# Designing a minibinder for a Rap1a immunity protein domain

The target is a Rap1a immunity protein domain-containing protein from Sphingomonadales.

Target sequence: MLIAALLALPATAQAMTVAQFLAKVNGLKAKGIFAMGSPDIKLLTNEMKGVAADYRAEIESARAAGRVPHSCPPAKGQAKLGSKDILAEFEAIPLPQRGMSTKTAFYAMMKKRYPCR

Starting binder sequence: GLKELLKENKKTYEELILVKIFAVAFAAVNGADDPEAEAEKVIKKQEKKAEKVAKKVLKEAKKEAKKQ

The predicted pose of the binder on its target:
Amino acid sequence: MLIAALLALPATAQAMTVAQFLAKVNGLKAKGIFAMGSPDIKLLTNEMKGVAADYRAEIESARAAGRVPHSCPPAKGQAKLGSKDILAEFEAIPLPQRGMSTKTAFYAMMKKRYPCR
Amino acid sequence: GLKELLKENKKTYEELILVKIFAVAFAAVNGADDPEAEAEKVIKKQEKKAEKVAKKVLKEAKKEAKKQ
């Protein structure tokens, strides 16, 4: 009797919503110094790593194909963004719209701040 | 004073949390050749800052404990 092929679907991409992300950030801030032992730091860090990797791949893929990229980040070292700015952009999203993924929100932020000419 | 150092310590750890979470994304936006390597540098710098403030807090707390 043949065993059917294993239906091992790959884990879905980490589709954390903005609401879930912000709730975890706020929980960490409430813990203060004790937050350093929380597994949520690694979880949120990995979320942002994945979003940033996807973003860079999107930009590079468009350039390789001769297409206009999704957005046009500034030349090396010229972005005036910091961690607080990215957090503030997520926090500016109205509550009813925070069901969008952090990837969608990050891309929207980059399109708004750095549109291609 | 101890109270002022405790406020600075709390602020410094909040900054460290945010830097840890966002440093790779920020480096990618800034066009770093290797965003993970750049993020590691920024994180290590913030960790050293947090360690310095934490040591000041401990030293001041020991002085306060001796007064009592």

All structures and effects on binding described here are computed predictions, and none comes from an experiment.

## The middle of the binder's first helix

The starting binder serves as the reference until a design improves on it. The first design changes F to A at position 22 and A to L at position 25, and its predicted binding is about the same. Binder F22 lies against target F21, M48, S83 and I86, whereas alanine reaches only S83. One helical turn along, the new leucine keeps target F106 and adds M48, V51, A52 and I86. It plausibly supplies the hydrophobic bulk lost with the ring. Neither replacement is kept.

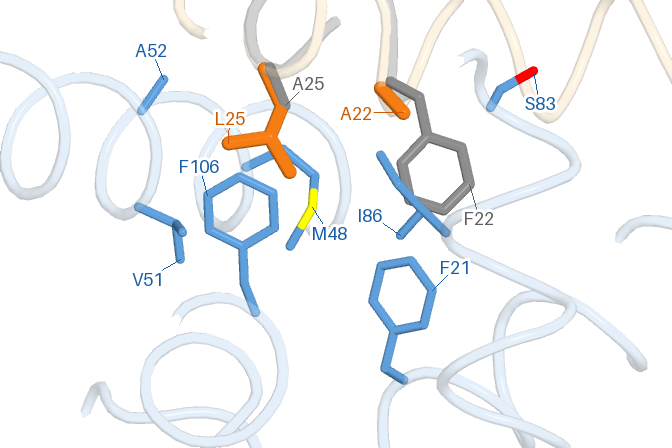
F to A at position 22 and A to L at position 25, with old side chains gray, new ones orange, and target residues including M48, I86 and F106 blue. Dashes in these pictures mark polar contacts in a single prediction; the text follows the consensus of the predictions, so the two can differ.

Changing I to N at position 21 is predicted to destabilize the complex greatly. Isoleucine touches target F21 and L44, while asparagine holds only L44. The likely cost is placing an amide among nonpolar side chains that cannot satisfy its hydrogen bonds.

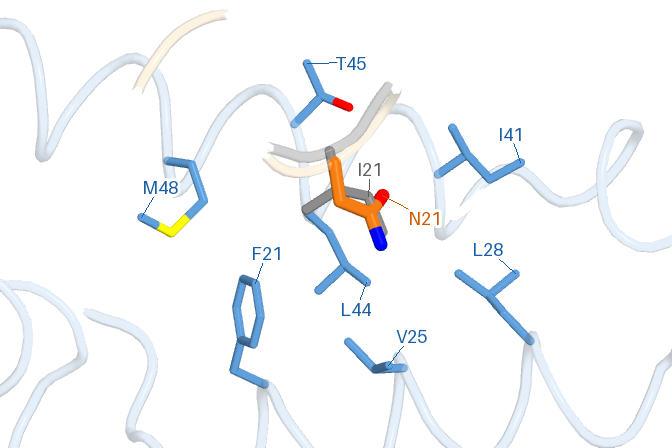
I to N at position 21, near target F21, L44 and M48.

Combining I to H at position 21 with A to W at position 28 gives a far poorer predicted binder. In the reference, these positions meet target F21 and L44, and target R56, respectively. The new design cannot be placed reliably on the target, so there are no contacts to interpret. Histidine's polarity, tryptophan's bulk or both could be responsible.

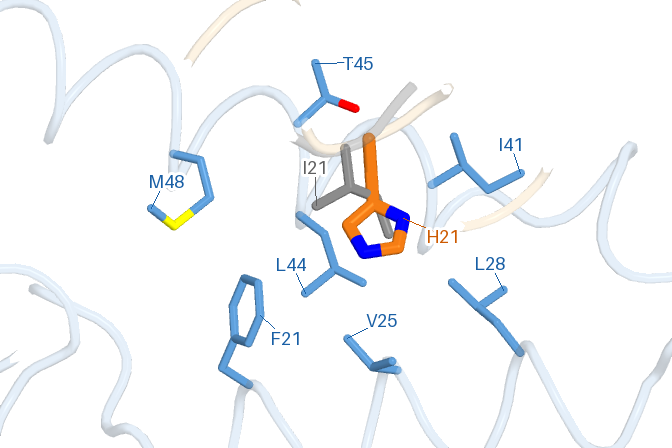
I to H at position 21, with target F21, L44 and M48.

With L to W at position 16 and I to M at position 21, the design is expected to be a much weaker binder. Position 16 shifts from target M36 to I41, methionine keeps target L44 but loses F21, and binder K20 loses its backbone hydrogen bond with target T45. Methionine is nonpolar, so shape may also matter at position 21, although the tryptophan could account for the loss.

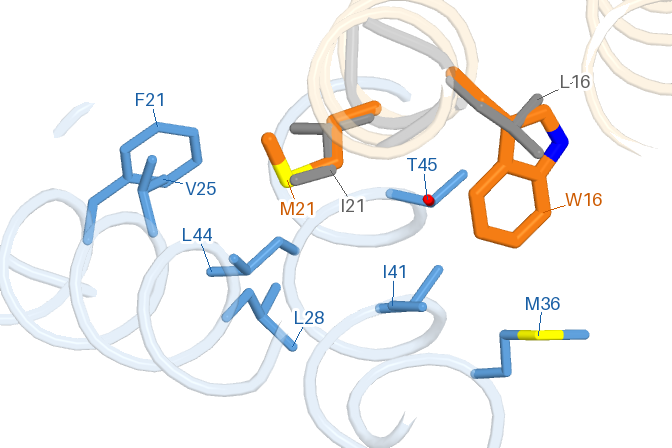
L to W at position 16 and I to M at position 21, with target F21, M36, I41 and L44.

The pairing of F to H at position 22 with A to T at position 25 is computed to be unfavorable. Histidine retains the phenylalanine's partners, and threonine adds contact with target A52 and a hydrogen bond to the backbone of target M48, though binder A28 leaves target R56. Polar groups give up water to enter a hydrophobic patch, and these contacts may not repay that cost. The reference is still the starting binder.

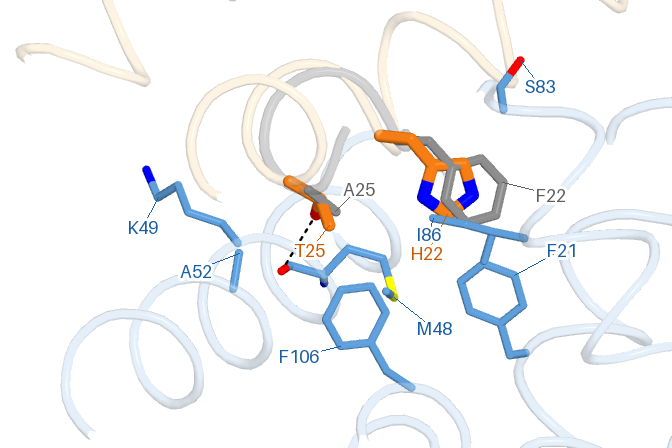
F to H at position 22 and A to T at position 25, among target F21, M48, I86 and F106.

## The edges of the hydrophobic patch

Replacing N with Y at position 30 is computed to be roughly neutral. At the end of the first helix, the asparagine residue hydrogen bonds with the backbone of target loop residues G77 and A79. Tyrosine gives up those bonds and rests against target P74 and A79, apparently an even trade.

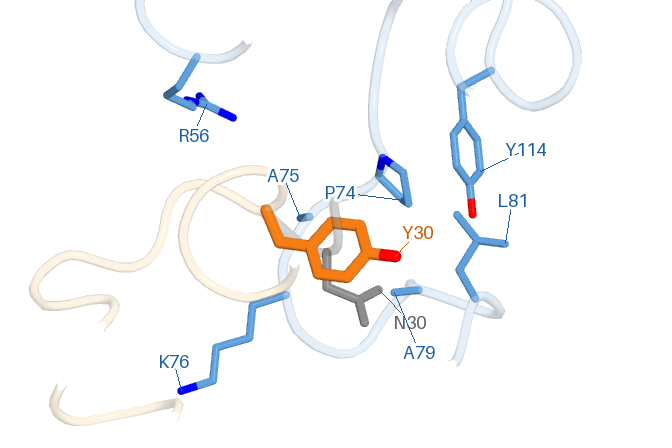
N to Y at position 30, beside target P74, K76 and A79.

A change of V to I at position 24 leaves expected affinity about where it was. Both side chains lean on target K49, and the extra carbon finds no new partner.

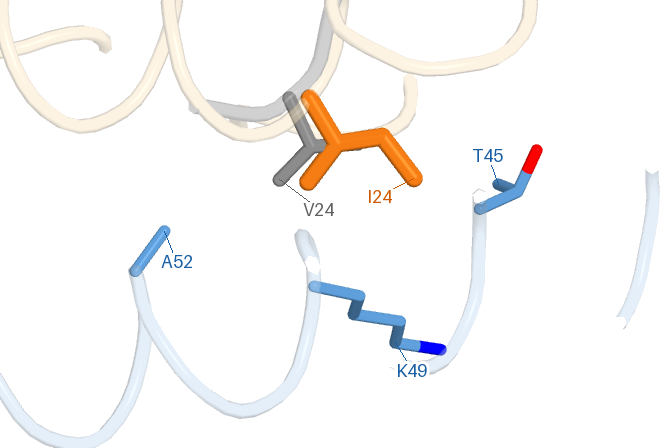
V to I at position 24, with target T45, K49 and A52.

The design with E to Q at position 14 and V to P at position 24 is a comparable predicted binder. Glutamate only grazes target K29, whereas glutamine lies against it and hydrogen bonds to its backbone. Proline preserves the contact with target K49. Because proline usually strains a helix, a gain and a loss could be cancelling, but this design cannot separate them.

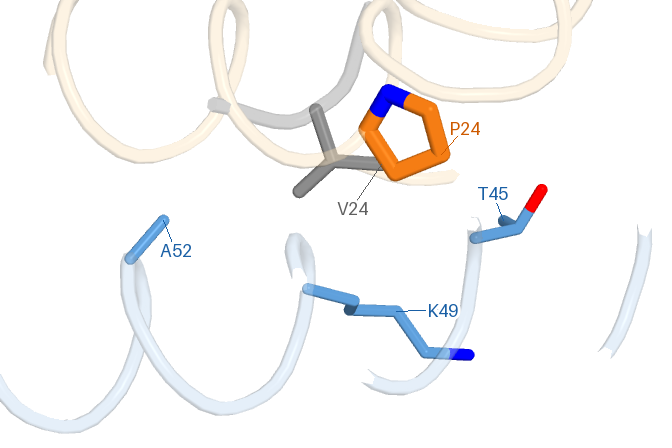
V to P at position 24, with target T45, K49 and A52.

Changing V to T at position 24 also has little predicted effect. Threonine resembles valine in shape and still meets target K49. Its hydroxyl is probably easier to accommodate beside a lysine than in a hydrophobic pocket.

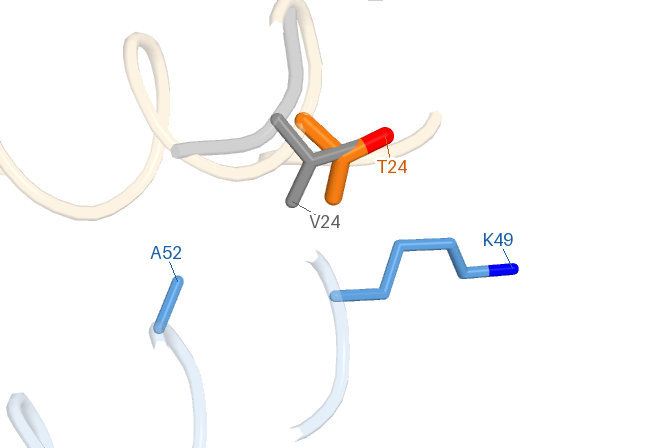
V to T at position 24, beside target K49 and A52.

The replacement of K with R at position 20 is expected neither to enhance nor to reduce affinity. Contact with target I41 and the backbone hydrogen bond with target T45 both persist, as suits an exchange between long, positive side chains.

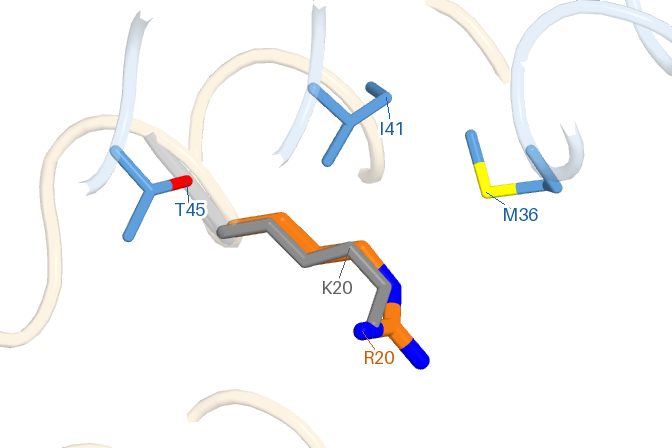
K to R at position 20, with target M36, I41 and T45.

Changing D to N at position 33, in the loop between the binder's helices, is computed to make little difference. Either residue only brushes target K76, so the charge seems to contribute little in this design. None of these neutral replacements is carried forward.

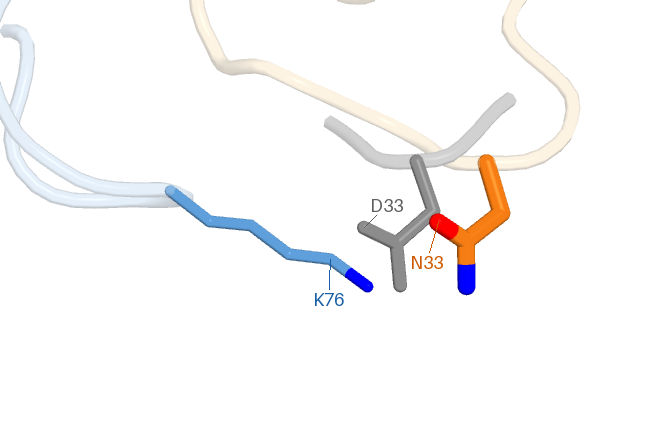
D to N at position 33, near target K76.

## Around target residues 81 to 87

Together, F to N at position 22 and P to D at position 35 are expected to reduce affinity. Asparagine hydrogen bonds to the backbone of target D85 and I86 but no longer reaches F21 or M48. Binder I17 also loses target A35, and binder K20 loses target I41 and T45. Position 35, in the second helix, has little target contact before or after. Lost hydrophobic packing is a reasonable explanation, though removing the proline could also affect the binder's fold.

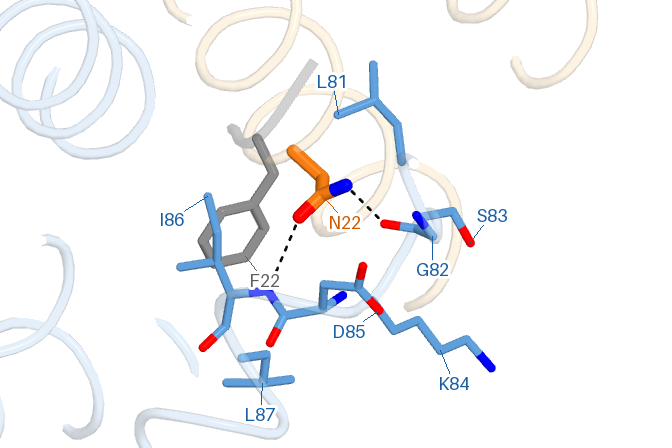
F to N at position 22, with target S83, D85 and I86.

With V to I at position 29, the complex is predicted to be about as stable as before. Valine touches target L81, F106 and M110, and isoleucine keeps F106 and M110 while losing L81. The site seems to tolerate the larger side chain without rewarding it, and valine stays.

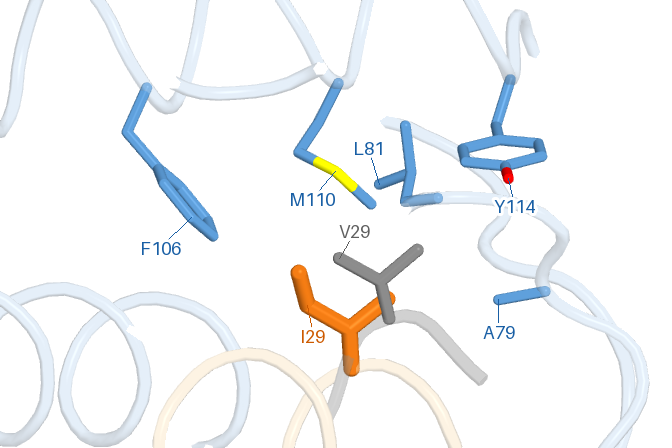
V to I at position 29, among target L81, F106 and M110.

Changing F to I at position 26 is predicted to stabilize the complex. Phenylalanine touches only target G82, while the smaller isoleucine reaches G82, S83 and I86. Binder L18 also gains a backbone hydrogen bond with target S83. A side chain that branches near the backbone may fit this surface more closely than a projecting ring. This design becomes the reference.

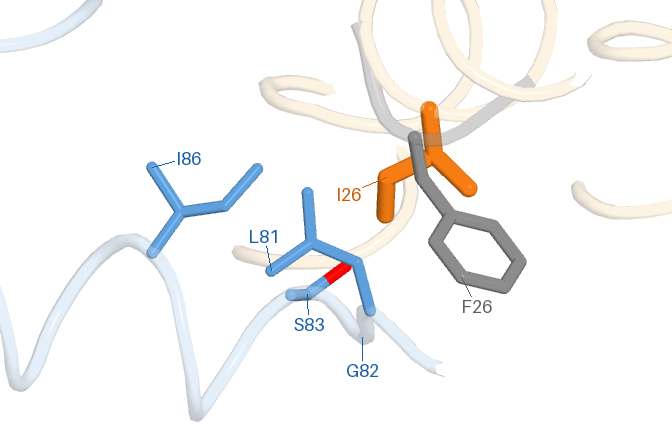
F to I at position 26, with target G82, S83 and I86.

## The early turns of the first helix

On the new reference, E to D at position 15 with K to R at position 20 is computed to be about neutral. The shorter aspartate maintains the salt bridge with target K84. Position 20 keeps its backbone hydrogen bond with target T45 but loses target I41, which binder I17 picks up. With both charges preserved, the interface seems merely to redistribute its contacts, and neither replacement is kept.

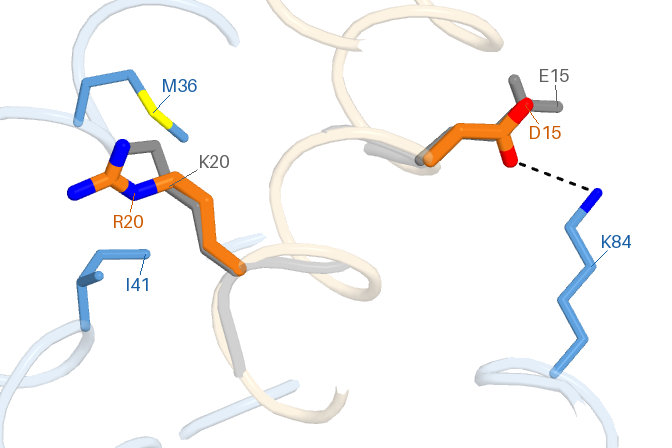
E to D at position 15 and K to R at position 20, with target M36, I41 and K84.

The design with K to H at position 10 and E to Q at position 14 is a better predicted binder and becomes the reference. Lysine only skims target K29, and histidine lies just as lightly along target K29 to G32. Glutamine keeps the contact that glutamate makes with target K29 and adds a hydrogen bond to its backbone, while binder Y13 and I17 both gain target G32. Unlike glutamate, glutamine can donate a hydrogen bond, which may help here. However, the same bond brings no net gain in the earlier design with proline at position 24, so the credit belongs to the pair.

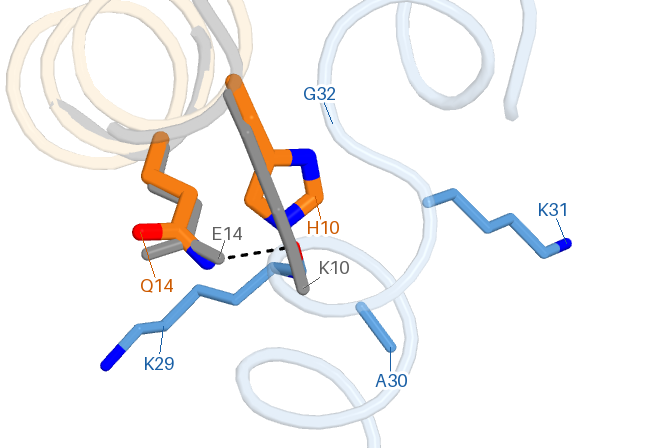
K to H at position 10 and E to Q at position 14, alongside target K29, A30, K31 and G32.

## The interface as a whole

The best design carries K to H at position 10, E to Q at position 14 and F to I at position 26. It is expected to be a much stronger binder than the start.

Final binder sequence: GLKELLKENHKTYQELILVKIFAVAIAAVNGADDPEAEAEKVIKKQEKKAEKVAKKVLKEAKKEAKKQ

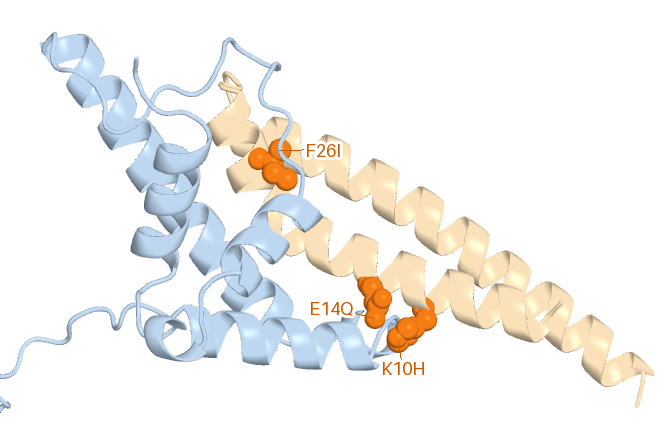
The final complex, with the target pale blue, the binder pale orange and the side chains that differ from the start as orange spheres.

The predictions favor a helix with a well-fitted nonpolar face. Binder I21 meets target F21 and L44, and every design that replaces it fares far worse. The patch around target M48 and I86 appears to need hydrophobic bulk, from binder F22 or from L25 paired with A22. Isoleucine is preferred to phenylalanine at position 26. Binder Y13, L16 and I17 extend this face toward target M36, and binder V29 extends it toward target F106 and M110.

Around that face, the favored design pairs binder H10 and Q14 near target K29 and keeps an acidic residue at position 15 for target K84. Positions 20, 24, 29, 30 and 33 tolerate the alternatives tried without benefiting. The predictions argue against polar side chains at positions 21 and 22, even when the design gains hydrogen bonds.